# Nanobody design against a cupin domain-containing protein

A phenylalanine projects from a helix of the target, a cupin domain-containing protein from Pseudomonadota, and all three CDRs of the starting nanobody touch it. The structures and binding outcomes here are predictions, with no affinity measurements behind them.

Target sequence: MLVYECPAGFGPVRHLHRDDDEILLMERGTIAVWTPLECRTAGPGDVVMLPKGVPHAWRSYGDERVRFQVIVTPGEFEPFFERIVERNLTLADQAELVTVASEAGMDIIGPALNDEEVAAIRAGGRV

Starting nanobody: EVQLVESGGGLVRAGGSLRLSCAASLRTFTGFGLVIGWFRQDPGKEREFVAAILWRSGVTSYPDSVKGRFTISKDNARNAVYLQMNNLKPEDTAVYYCAVQDLWLGNPEGYYYWGQGTQVTVSS

Computed backbone of the complex, before any changes:
Amino acid sequence: MLVYECPAGFGPVRHLHRDDDEILLMERGTIAVWTPLECRTAGPGDVVMLPKGVPHAWRSYGDERVRFQVIVTPGEFEPFFERIVERNLTLADQAELVTVASEAGMDIIGPALNDEEVAAIRAGGRV
Amino acid sequence: EVQLVESGGGLVRAGGSLRLSCAASLRTFTGFGLVIGWFRQDPGKEREFVAAILWRSGVTSYPDSVKGRFTISKDNARNAVYLQMNNLKPEDTAVYYCAVQDLWLGNPEGYYYWGQGTQVTVSS
Repeated sequence: MLVYECPAGFGPVRHLHRDDDEILLMERGTIAVWTPLECRTAGPGDVVMLPKGVPHAWRSYGDERVRFQVIVTPGEFEPFFERIVERNLTLADQAELVTVASEAGMDIIGPALNDEEVAAIRAGGRV
Repeated sequence: EVQLVESGGGLVRAGGSLRLSCAASLRTFTGFGLVIGWFRQDPGKEREFVAAILWRSGVTSYPDSVKGRFTISKDNARNAVYLQMNNLKPEDTAVYYCAVQDLWLGNPEGYYYWGQGTQVTVSS
């Protein structure tokens, strides 16, 4: 279990974990959450369930730093990030990032949520 | 907010050593892909990557120009990152900046918090 904290306006690309379930336990701040079937917001005290095989993304918004606990089972995220640093890759290296993600059991399937998409989710819409 | 303060720069003769420090105002660095890096810049040139460390695991990366001479390290208790620079050469003269990014949750522009810089001058 890991503690995650970031400013508003940050979030991962749309992706799935082939073998890992992910659970977010929201402590502070708010995020917009996307899956193909459902979009929602989550704030303090909420639990976000992100089952393996289901594509998802989230993005923090508002005026507060976001803080939540992350449970990932059974896998580990660090090999993906370690390989990126070891290979000196940046976000500009998209094809290589897709390959490294796949080696770590993750499929990148689309871009991160943008500001317009976050606004739509906050208004109760889907994207 | 993150504030980054570099220190440890100065004048040194070729072959000498310096240790740069980067102190963060954050209480903790957290996140899966949190990376702290060092960059350097000559006047009129673009910033050049020098070193990076993945905060959680301690994995590091360097370009060939400094590999074997420079070492990045961290101190969790002090929320600090260091750059040990050995066998310095005149071409290492530059302003050195520390910076922060997150490899997964990052801004498309890469590193998004930067320090003010510290001057390193290596004389012949």

Numbering runs sequentially along each chain, not by an antibody scheme. That phenylalanine is target F81, met by binder F32, L54, L103 and W104. Each candidate mutates the incumbent, the best design so far, and is compared with it.

1. F32Y in CDR1 is predicted to bind better and becomes the incumbent. The ring keeps target L2, F77 and F81, trades V70 for Y4, V72 and E78, and the residue gains a backbone hydrogen bond to Y4. Binder W104 also settles against target Y4, W58 and F68, so the benefit may extend beyond the added hydroxyl.

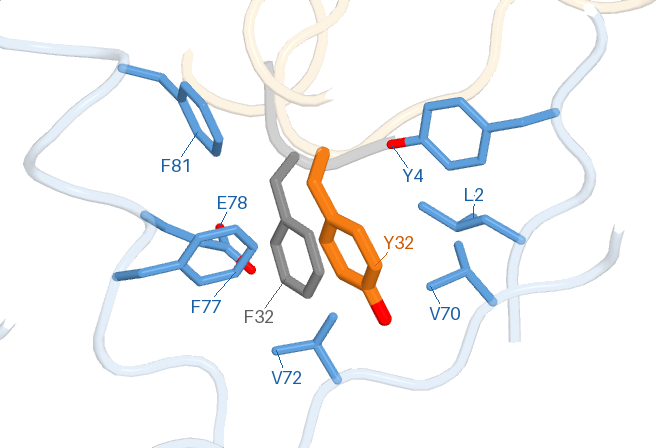
F32Y, with the old side chain gray, the new one orange, and target L2, Y4, V70, V72, F77, E78 and F81 blue. In every panel, a dashed line is a polar contact in that particular model; the text counts only contacts that most of the models share.

2. Q101E in CDR3 is a predicted loss. Neither side chain holds a stable target contact, but binder Y32 loses its packing and hydrogen bond with target Y4. The new charge may act indirectly, through loop conformation.

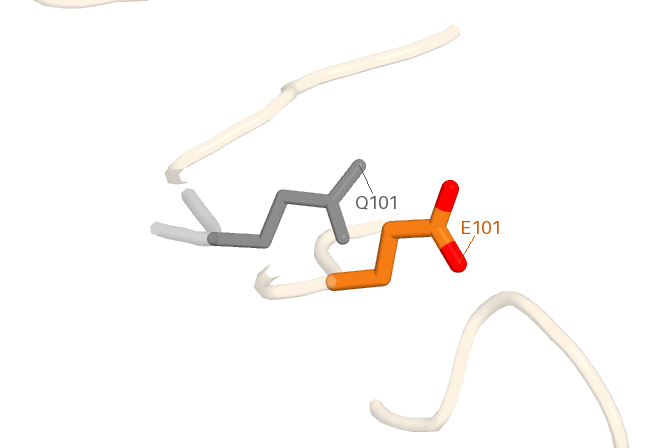
Q101E, with no target residue near enough to draw.

3. G31I in CDR1 is predicted to bind far worse. Glycine only grazes target L2 and Y4, whereas isoleucine rests against Y4. Binder Y32 loses target V72, and binder Y113 its hydrogen bond to target R65. The loop may need glycine's flexibility more than extra packing.

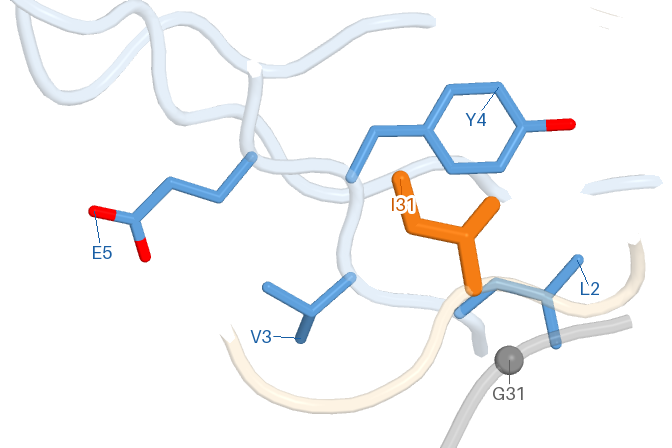
G31I beside target L2, V3, Y4 and E5.

4. Y32W in CDR1 with L54S in CDR2 gives a much poorer predicted binder. In the incumbent, both positions touch target F81. The candidate cannot be placed reliably, so contacts cannot explain the loss or assign it to either mutation.

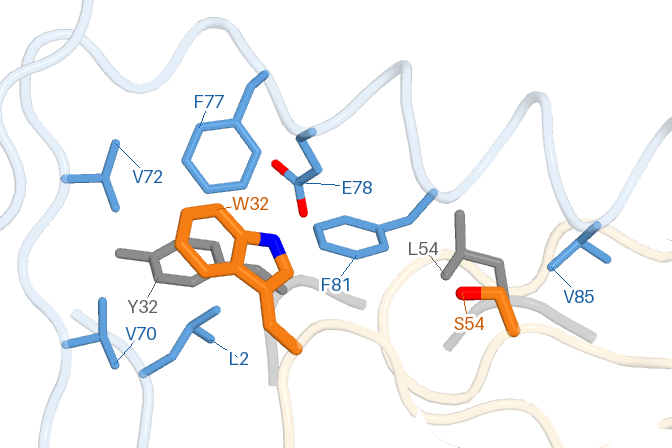
Y32W and L54S with target L2, F77, F81 and V85.

5. W104F in CDR3 is a predicted gain and is carried forward. Phenylalanine retains target Y4, E22, F68, V70 and F77 while releasing W58 and F81. Binder V35 now reaches target V85, and binder S57 hydrogen-bonds to target E82. The smaller ring may sit more easily in this largely aromatic pocket.

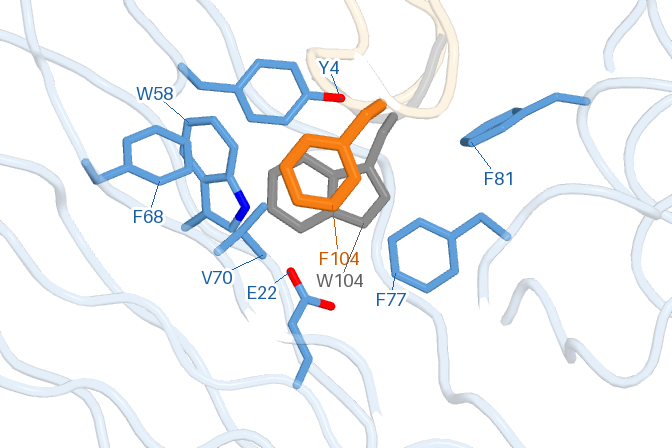
W104F among target Y4, W58, F68, F77 and F81.

6. G106L in CDR3 brings a large predicted loss. Where glycine brushes target G11, P12 and L91, leucine lies against P12, V13 and F80. However, binder D102 loses its hydrogen bond to target Y4, and binder L105 its packing there, suggesting that the added bulk displaces the loop.

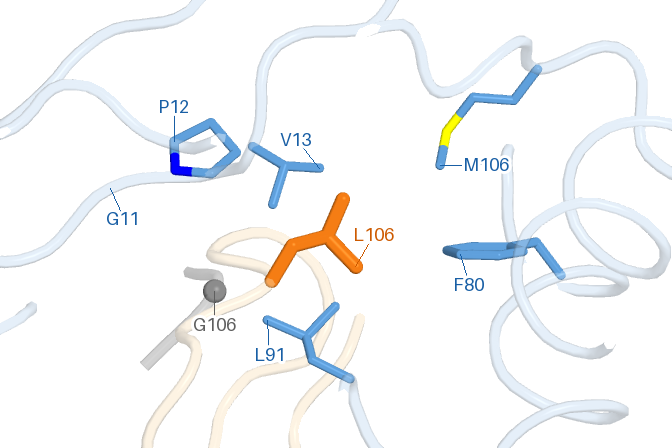
G106L near target G11, P12, V13, F80 and L91.

7. S57G in CDR2 together with G106L is predicted to bind worse. Removing serine gives up contact with target E78 and a hydrogen bond to E82, while leucine meets target H15 and F80. The nanobody shifts, and its Y32 leaves target Y4 and V70 for the helix. Neither mutation clearly accounts for that movement alone.

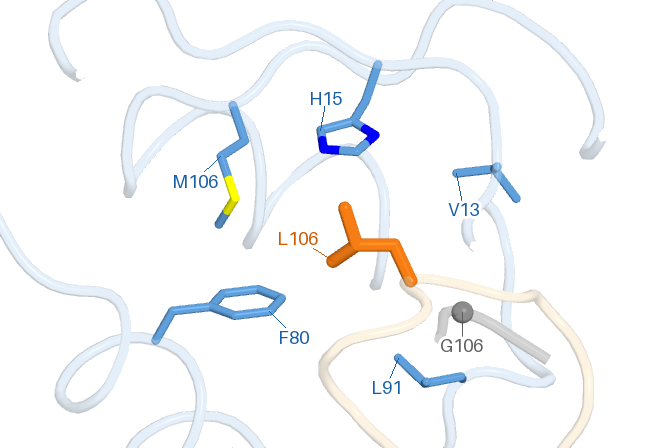
G106L in the S57G pairing, with target V13, H15 and F80.

8. V35A in CDR1 makes a far poorer predicted binder. Valine sits against target V85, which the shorter alanine scarcely reaches. Binder Y32 also moves from target Y4, V70 and V72 toward F77, E78 and F81. The lost hydrophobic packing apparently goes uncompensated.

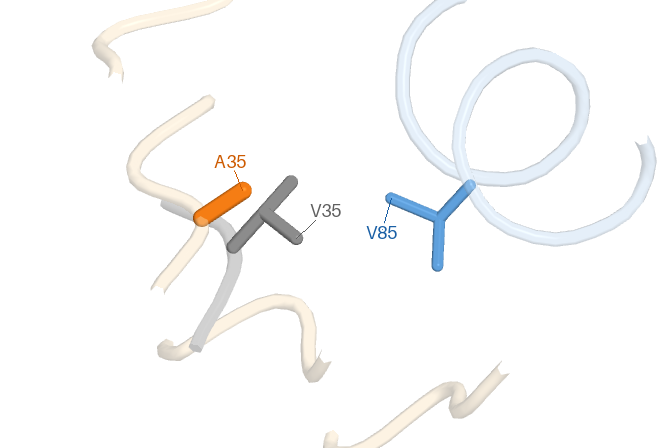
V35A opposite target V85.

9. V35A combined with G106L is predicted to bind better, and both enter the incumbent. Alanine still scarcely reaches target V85, but leucine contacts target V13 and F80 and adds a backbone hydrogen bond to Q94. Binder Y32 exchanges its bond to target Y4 for bonds to the backbone of V3 and F77. Each mutation alone is a large predicted loss, so the gain belongs to the pair. Perhaps the smaller residue at 35 permits a seating that accommodates leucine.

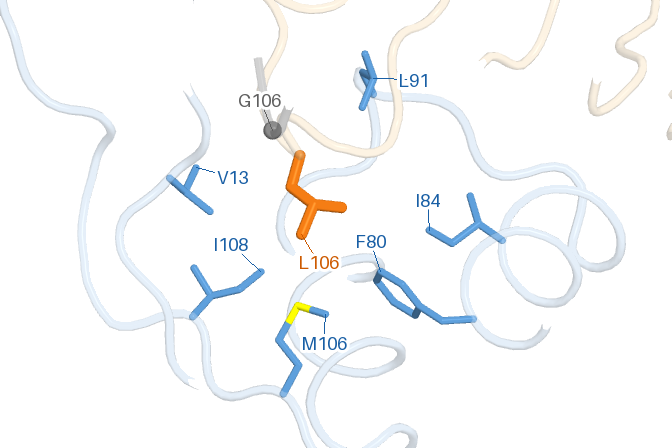
G106L in the V35A pairing, with target V13, F80, I84 and L91.

10. V59H in CDR2 is a large predicted loss. Histidine keeps target E82 and E86 and hydrogen-bonds to the latter, but lacks valine's contact with V85. Binder S57 also loses its packing against target E82. The polar bond seems a poor exchange for a compact hydrophobic fit.

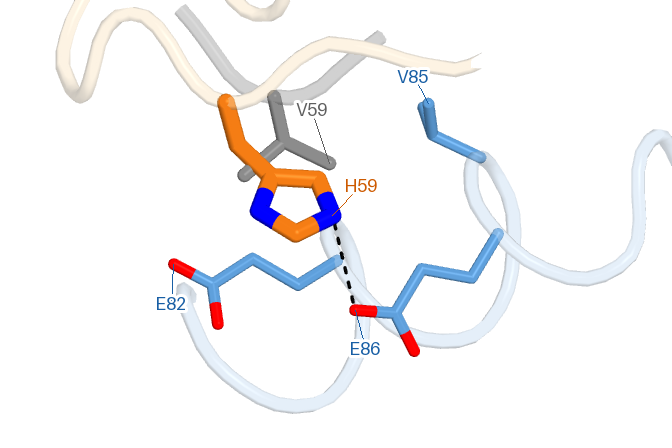
V59H alongside target E82, V85 and E86.

11. L54I in CDR2 is predicted to bind much worse. Isoleucine retains target F81 and V85 but drops E82. Binder S57 loses a hydrogen bond to target E78, and binder V59 loses target V85. Branching closer to the backbone may disturb how CDR2 lies along the helix.

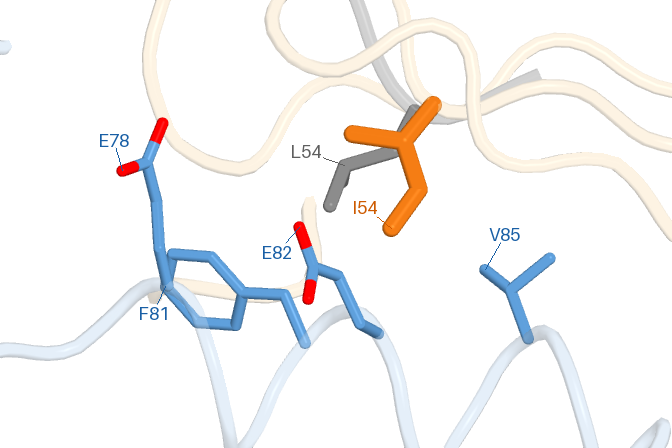
L54I facing target E78, F81, E82 and V85.

12. F104A with N107Y, both in CDR3, yields a much poorer predicted binder. Alanine touches only target F81, abandoning the ring's contacts with Y4, W58, F68 and F77. Tyrosine loses asparagine's hydrogen bond to the target G11 backbone and its packing against V13. Either the vacated pocket or the missing bond could be responsible.

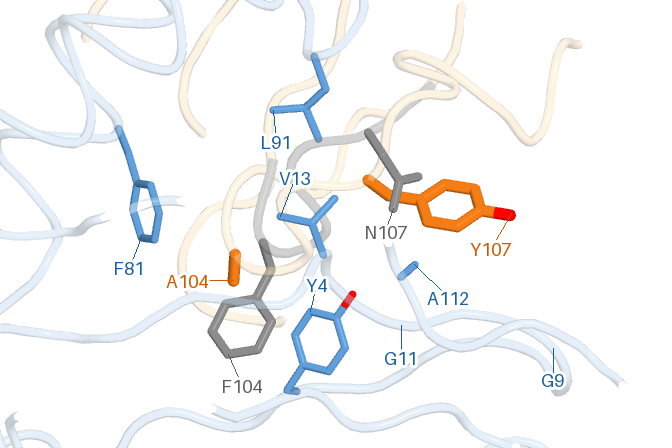
F104A and N107Y with target Y4, G11, V13 and F81.

13. Y111R in CDR3 is predicted to bind far worse. Tyrosine hydrogen-bonds to target T90 and the L91 backbone while leaning on L91. Arginine instead lies against target F10, near R59. Lost anchoring and repulsion between positive charges probably both contribute.

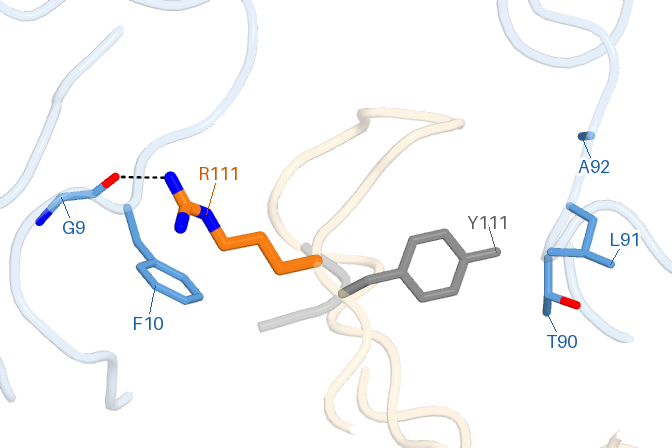
Y111R near target F10, T90, L91 and A92.

14. N107Q with G110A, both in CDR3, produces a large predicted loss. Glutamine preserves the contacts with target G11 and V13, while alanine lacks glycine's glancing contact with target L91. These local differences explain little, though binder Q101 and Y32 lose hydrogen bonds to the target backbone at L91 and E78, respectively.

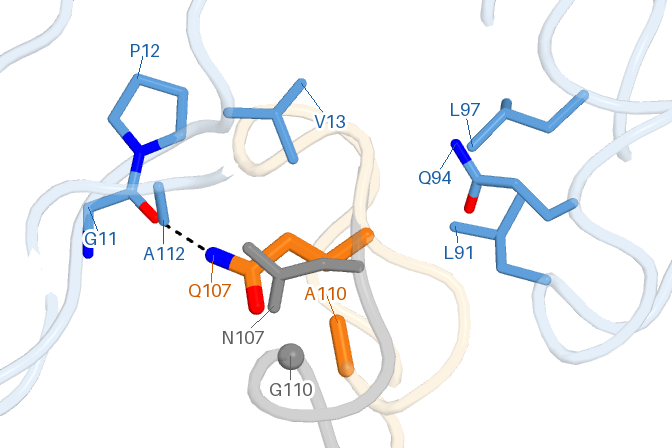
N107Q and G110A with target G11, V13, L91 and Q94.

15. G33N in CDR1 gives a far poorer predicted binder. Glycine hardly meets target F81, whereas asparagine presses against both F81 and Y4. Neighbouring binder Y32 loses its hydrogen bonds to the target backbone at V3, F77 and E78, suggesting that the new side chain pushes it out of place.

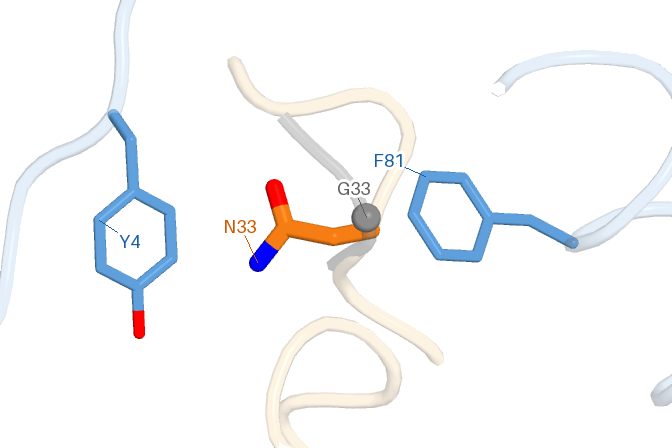
G33N beside target Y4 and F81.

The best design is candidate 9, carrying F32Y, V35A, W104F and G106L. It is predicted to bind far better than the starting nanobody, and its interface is modelled with confidence.

Final nanobody: EVQLVESGGGLVRAGGSLRLSCAASLRTFTGYGLAIGWFRQDPGKEREFVAAILWRSGVTSYPDSVKGRFTISKDNARNAVYLQMNNLKPEDTAVYYCAVQDLFLLNPEGYYYWGQGTQVTVSS

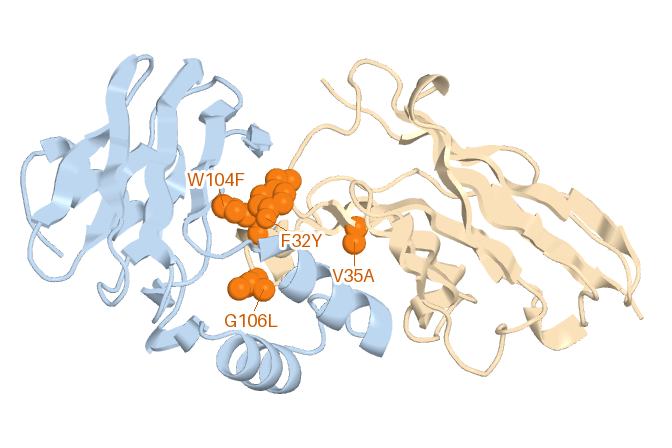
The final complex, with the target pale blue, the binder pale orange and the mutated side chains as orange spheres.

Against this target, the predictions favor aromatic anchors at binder positions 32 and 104: a tyrosine that meets target L2, F77 and F81 while hydrogen-bonding to backbone, and a phenylalanine among target Y4, W58, F68 and F77. Along the helix, they favor hydrophobic binder L54 and V59 around target V85, with the small polar S57 bonding to target E78. Binder Y111 holds the target loop at T90 and L91. Leucine at binder 106 is favored only alongside alanine at 35.

The predictions disfavor either half of that pair alone, bulk in place of binder G31 or G33, isoleucine at 54, histidine at 59, an acid at 101 and arginine at 111. A new contact often fails to pay when established ones are lost with it.